The target is mitochondrial succinate dehydrogenase assembly factor 2 from Paramecium.

Target sequence: MASKNFISKRVAEQFTKNIILPNRPKDLHSYQKMLMHRCTNLGMKELDIILGRWSQEFVPKMNYEELNQMESEILDLDTIDIYNLLLQVKVAEELKPLEQLKYVQEIRNYALKGLI

Starting nanobody: EVQLLESGGGEVQPGGSLRLSCAASGFTISTHYMSWYRQAPGKQREWVSTILTNGLTLYAESVKGRFTISRDNAKNTLYLQMSSLRAEDTAVYYCAAKKSSLGRRISLNSGKLSYWGQGTLVTVKP

Structure prediction before any mutation:
Amino acid sequence: MASKNFISKRVAEQFTKNIILPNRPKDLHSYQKMLMHRCTNLGMKELDIILGRWSQEFVPKMNYEELNQMESEILDLDTIDIYNLLLQVKVAEELKPLEQLKYVQEIRNYALKGLI
Amino acid sequence: EVQLLESGGGEVQPGGSLRLSCAASGFTISTHYMSWYRQAPGKQREWVSTILTNGLTLYAESVKGRFTISRDNAKNTLYLQMSSLRAEDTAVYYCAAKKSSLGRRISLNSGKLSYWGQGTLVTVKP
């Protein structure tokens, strides 16, 4: 979201100097909106489309605990790791344990079924 | 300066228990994916367990039901409770941390993204 957003120079150092991610909202509606925005704005086109679509369909139906779990499983990874885990065939060794996670499996299945 | 320091290793009989600790300094463990790995002599390092930033836990099949990962955020310490130990659990156990996007958001400088401890030896006698 941020007006300057994360598009250019989104390395960890630039995040700490120039862009600060918002704190987790306490109300459900605001949390849903924040997570849908993050899912659409990760900075990789294929990922933003697929995860964005998934989030628009499913995030509005999720309660606070489900959103927190999804955030921890998916959005707490950096963008390259998210792309590798969700969309690439060969997954890095350090990410393989995460393949068993609920939302990893759900989003992978969504991506497979939704491809044209 | 980031440091992960494992302790609690030692010799134990089959069926015994040990509790490993990993004291972290230089960062806050609650903003990191915290993991245990192990390496037996002559084998590749293998993943044992991970605790996510929200407290959700994951285990390798070989240790499920016998090992429990936990953390104490106030003490900035990760634990591995091992029970029903077997000879094949003999290994050097390593604590590892991977900075999450939450940790990168809070930090003024990104620094190194992954950290490893020096290991603690667990020997289960035959």

All structures and binding effects described here are computed predictions rather than measurements.

Compared with the starting nanobody, the design carrying Leu56Asn and Arg104Thr shows a predicted loss of affinity. Originally, Leu56 in the binder's CDR2 loop rests against target Gln69, and Arg104 in CDR3 grazes target Asp76. The mutant cannot be placed reliably on the target, so contacts cannot explain the loss.

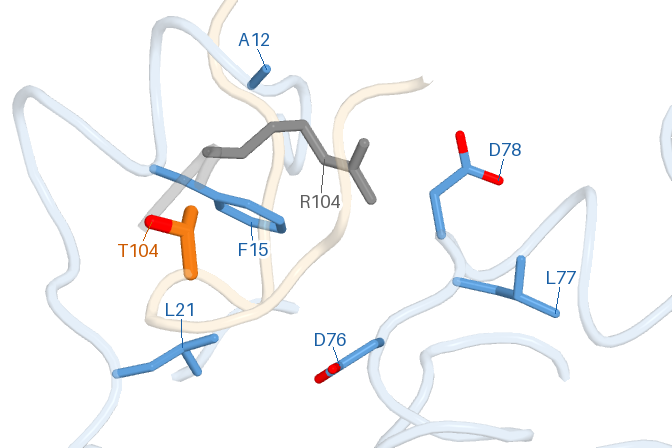
Arg104Thr overlaid on the earlier complex near target Asp76 and Asp78, with the old side chain gray, the new one orange and target residues blue. The close-ups each come from a single predicted structure, whose polar contacts are dashed; only those that persist from model to model count as bonds in the text.

For Asn54Ser with Leu58Ile, both in CDR2, the computed result is a gain in binding. The smaller serine eases away from target Ser72, while position 58 keeps target Gln100 and trades Leu101 for Pro97. The binder shifts, perhaps into a more comfortable fit. Both mutations carry forward.

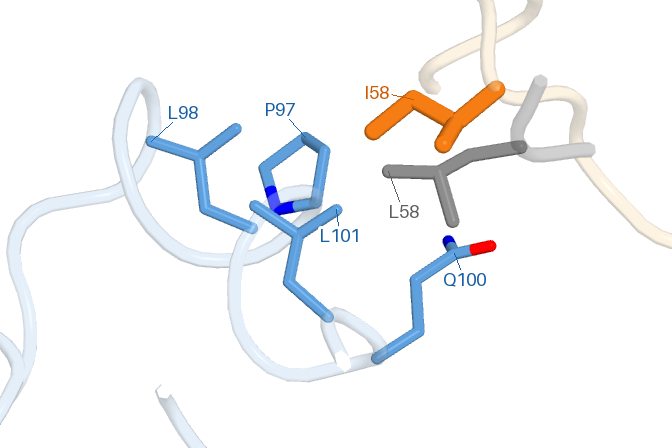
Leu58Ile beside target Pro97, Gln100 and Leu101.

The Leu56Arg design is expected to roughly match the affinity of the best design so far. Leu56 now only skims target Glu73 and Leu101, and arginine lies against Gln69 instead. This looks like an even exchange, and leucine stays.

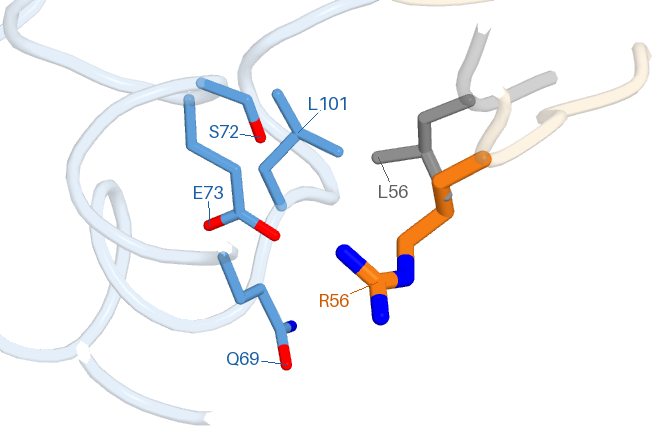
Leu56Arg with target Gln69, Glu73 and Leu101.

When Ser101Arg is introduced in CDR3, the modelled complex is tighter. Serine hydrogen-bonds to the target backbone from Asp76 to Asp78. Arginine reaches further, bonding to Thr79 and the backbone of Leu75 and Leu77 and touching Ile19. Binder Arg104 also gains a salt bridge to target Asp78, and binder Arg105 a bond to the backbone of target Leu21. Together these appear to outweigh the nearby positive charge of target Arg38, and the mutation is kept.

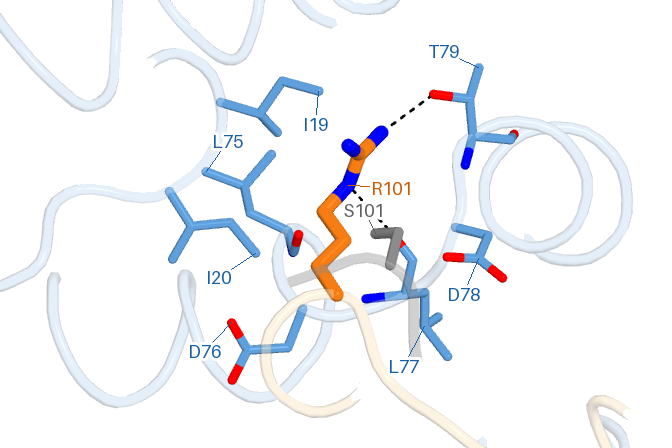
Ser101Arg among target Ile19, Leu75, Leu77 and Thr79.

The design with Ile58Arg and Lys98Asn shows far poorer predicted binding, with no dependable placement. Ile58 had nestled against target Gln100 and Leu101, and Lys98 in CDR3 had formed a salt bridge with target Asp81. Adding charge at a greasy contact and removing it from an ion pair could each be costly.

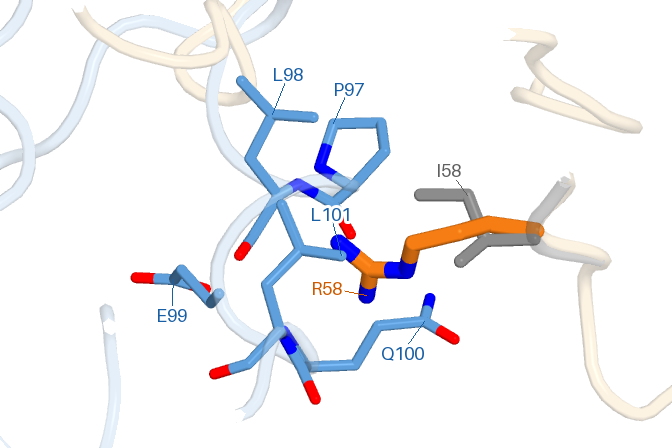
Ile58Arg overlaid on the earlier complex near target Pro97, Gln100 and Leu101.

Against the best design so far, the binder carrying Tyr59Glu and Arg105Trp shows a large predicted loss of affinity. Position 59 in CDR2 hardly reaches target Gln100 either way. Tryptophan gives up the Leu21 backbone bond to lie against target Phe15 and Ile19. The binder moves, and its Tyr33 and Leu52 lose contacts, which the new hydrophobic packing apparently cannot repay.

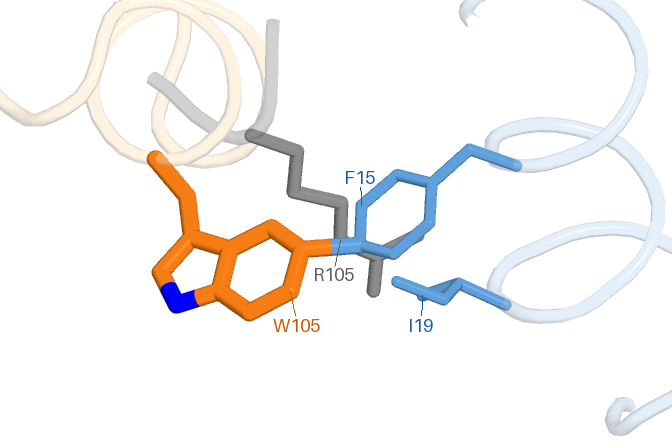
Arg105Trp near target Phe15 and Ile19, with the old binder superimposed.

For Arg101Thr with Arg105Gln, the computed result is a loss of binding. Threonine still bonds to the target backbone but no longer reaches Ile19 or Thr79, and glutamine drops the bond to target Leu21. Binder Arg104 loses its salt bridge too. Shorter, neutral side chains may serve this loop less well.

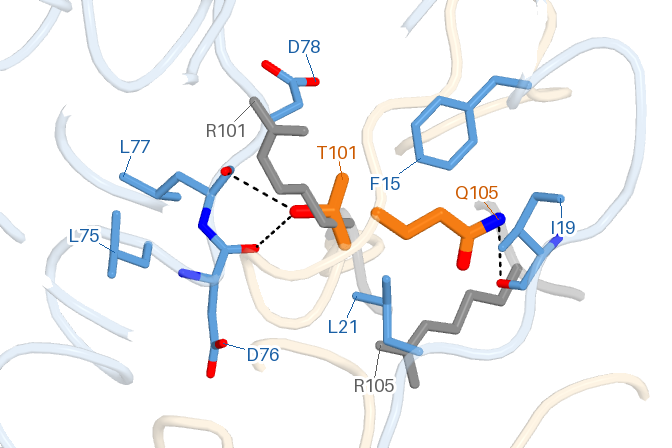
Arg101Thr and Arg105Gln with target Ile19, Leu21, Asp76 and Asp78.

The design combining Leu52Phe and Ser100Ile is expected to lose a great deal of affinity. Leu52 in CDR2 fits against target Glu73 and Leu101, while Ser100 in CDR3 brushes target Asp76. A rigid ring might crowd the leucine's site, but without a credible model of the mutant complex that remains a guess.

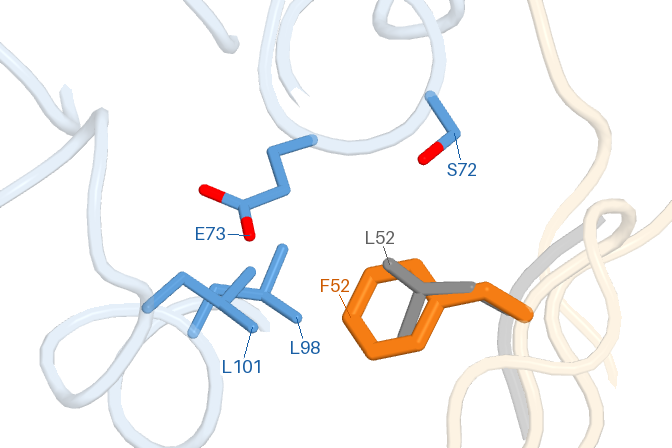
Leu52Phe overlaid on the earlier complex near target Glu73, Leu98 and Leu101.

When Leu56Arg is introduced again, now alongside Arg101, the modelled complex is much weaker. Arginine replaces leucine's faint contacts with packing against target Gln69 and a salt bridge to Glu73. However, the binder shifts, and its Tyr33 and Ser54 both lose hydrogen bonds to target Ser72. The new ion pair seems to come at its neighbours' expense.

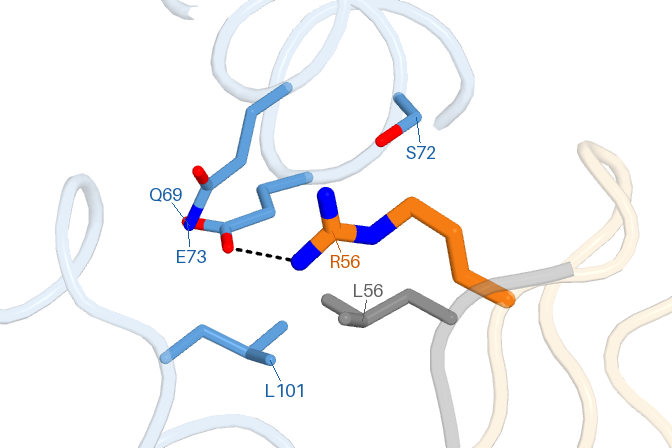
Leu56Arg beside target Gln69, Ser72 and Glu73.

The design with Tyr59Asn and Arg105Met shows poorer predicted binding. Position 59 stays at the margin of the interface. Methionine is long like arginine, but its side chain cannot donate a hydrogen bond to the backbone of target Leu21, and it finds no lasting partner. That may contribute to the loss.

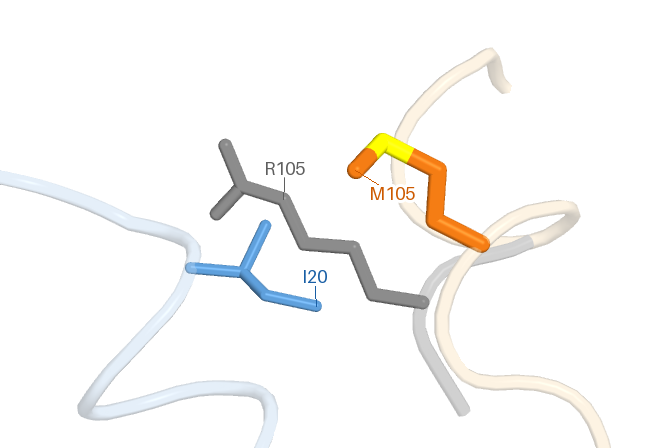
Arg105Met near target Ile20, with the old binder superimposed.

Relative to the best design so far, the binder carrying Ser100Asp and Arg105Lys shows a steep drop in predicted affinity. Aspartate brings a negative charge close to target Asp78, where repulsion is likely. Lysine preserves the positive charge at 105 yet loses the bond to target Leu21, suggesting that this contact needs more than charge.

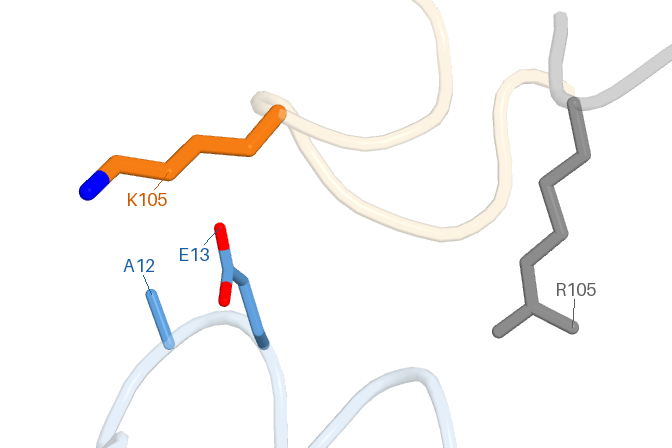
Arg105Lys near target Ala12 and Glu13, with the old binder superimposed.

For Ser54Ile with Leu56Ile, the computed result is weaker binding. Ile54 covers target Asn68, Gln69 and Ser72, and Ile56 also meets Gln69. Serine's hydrogen bond to Ser72 disappears, although binder Thr53 picks one up, and binder Arg105 loses its backbone bond. Greasy side chains may be a poor match for this polar stretch of helix.

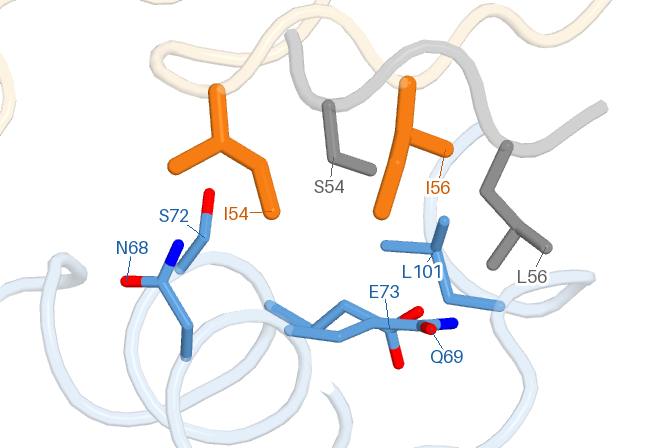
Ser54Ile and Leu56Ile with target Asn68, Gln69 and Ser72.

The design pairing Lys98Tyr and Ser100Lys is expected to lose affinity. Tyrosine replaces the salt bridge to target Asp81 with a hydrogen bond, while Lys100 gains a bridge to target Asp76. The binder repositions, and its Tyr33 lets go of target Ser72 and Asp76. One ion pair apparently cannot simply stand in for another.

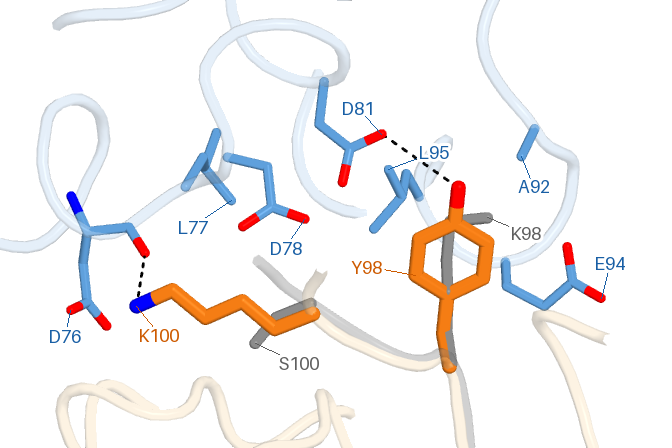
Lys98Tyr and Ser100Lys near target Asp76, Asp81 and Glu94, with the old binder superimposed.

When Leu56Arg and Ser100Leu are introduced together, the modelled complex is tighter. Arg56 lies along target Gln69, and Leu100 makes fuller contact with target Asp76 than serine did. As the binder resettles, its Gly111 bonds to target Asp81 and its Arg101 escapes target Arg38, though its Arg104 loses the salt bridge. Leu56Arg alone fared badly in the same parent, so Leu100 makes the difference, at least when Arg56 is present. Both carry forward.

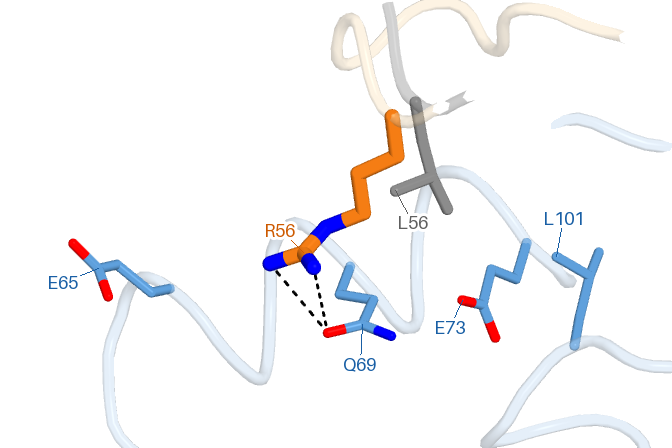
Leu56Arg with target Glu65, Gln69 and Glu73.

The design with Tyr33Trp and Gly111Ser shows far poorer predicted binding and no trustworthy arrangement on the target. Tyr33 in CDR1 had bonded to the backbone of target Ser72 and touched Asp76, Leu77 and Leu98. Tryptophan is bulkier and lacks the hydroxyl, while serine could restrict the CDR3 backbone where Gly111 meets target Asp81. Either might be responsible.

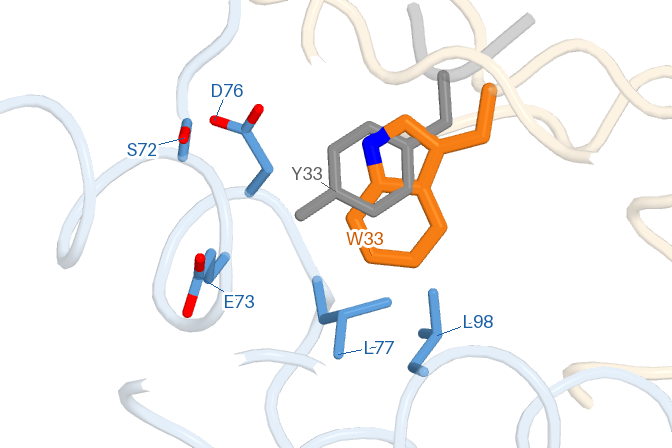
Tyr33Trp among target Ser72, Asp76, Leu77 and Leu98.

Compared with the best design so far, the binder carrying Lys112Tyr in CDR3 shows a large predicted loss of affinity. Lysine only grazes target Glu94, and tyrosine holds no stable contact. The neighbouring binder residues Gly111 and Leu113 lose their backbone bonds to target Asp81 and Glu94, so lysine may help position this part of the loop.

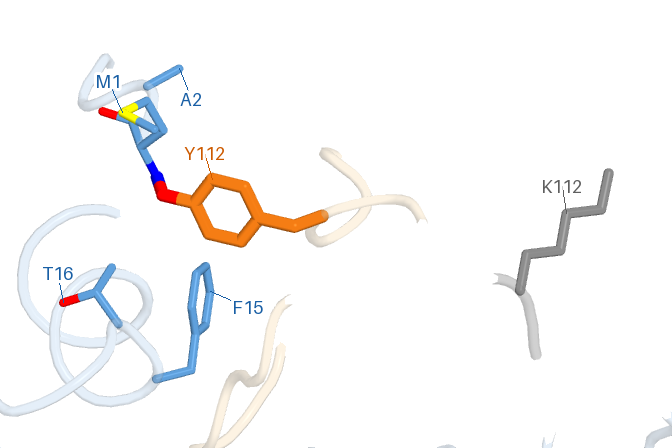
Lys112Tyr with target Met1, Ala2, Phe15 and Thr16, with the old binder superimposed.

For Leu102Pro with Leu108His, both in CDR3, the computed result is a gain in binding. Proline keeps the contact with target Asp76 and adds Ile20, while histidine gives up leucine's contact with target Asp78. Binder Arg101 loses a backbone bond, but Arg104 and Arg105 gain bonds to target Thr79 and Gly43, respectively. Proline's rigid ring may favor this loop shape, though neither mutation is tested alone. Both are kept.

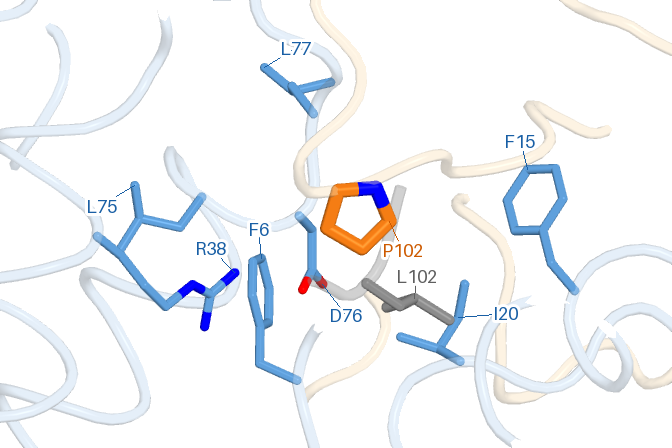
Leu102Pro near target Ile20 and Asp76, with the old binder superimposed.

The His32Gln design is expected to lose much of its affinity. Neither side chain at this CDR1 position keeps in touch with the target, although binder Ser110 loses a hydrogen bond to target Asp78. The effect may be indirect, and the contacts do not explain its size.

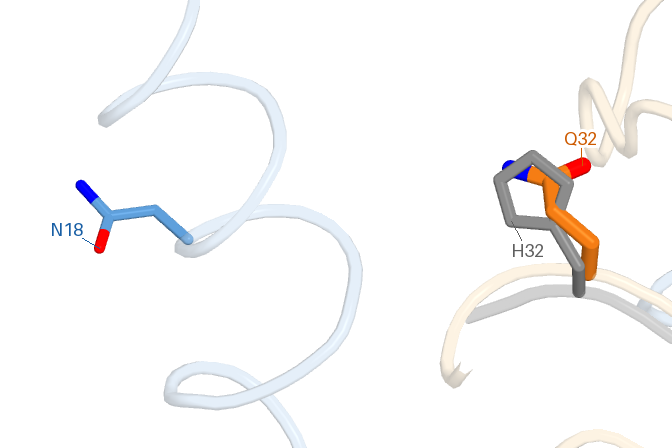
His32Gln with target Asn18.

The best design overall carries Asn54Ser, Leu56Arg, Leu58Ile, Ser100Leu, Ser101Arg, Leu102Pro and Leu108His. It is predicted to bind far better than the starting nanobody, and its interface is modelled with confidence.

Final sequence: EVQLLESGGGEVQPGGSLRLSCAASGFTISTHYMSWYRQAPGKQREWVSTILTSGRTIYAESVKGRFTISRDNAKNTLYLQMSSLRAEDTAVYYCAAKKLRPGRRISHNSGKLSYWGQGTLVTVKP

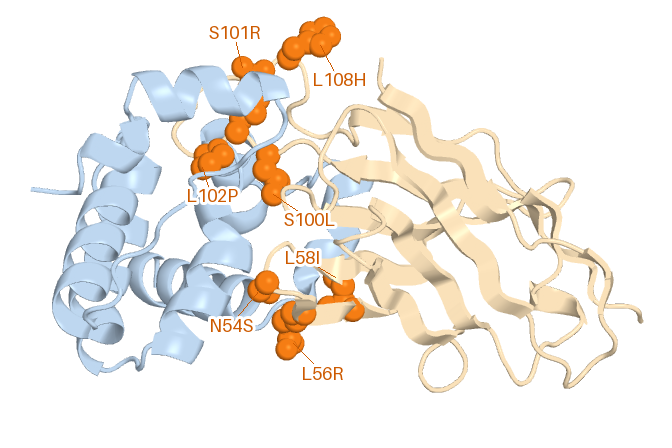
The final complex, with the target pale blue, the binder pale orange and side chains that differ from the start as orange spheres.

The predictions favor a binder that grips the target from Ser72 to Asp81. On the binder, that means tyrosine at 33, small hydroxyl side chains at 53 and 54, and lysine at 98 to pair with target Asp81. Hydrophobic Trp47, Leu52 and Ile58 cover the target's Pro97 to Leu101 patch. Arginine at 56 reaches target Gln69 and Glu73, but comes out ahead only in company with Leu100.

In CDR3, the models prefer leucine at 100 and proline at 102 against target Ile20 and Asp76, and arginine at 101 and 105, although every replacement at 105 came with a second mutation. They argue against negative charge at 100, larger rings at 33 or 52 and greasy bulk at 54, again on the evidence of paired mutations. They also favor leaving binder His32 and Lys112 alone despite their scant contact, and avoiding new interactions that pull Tyr33 away from the target.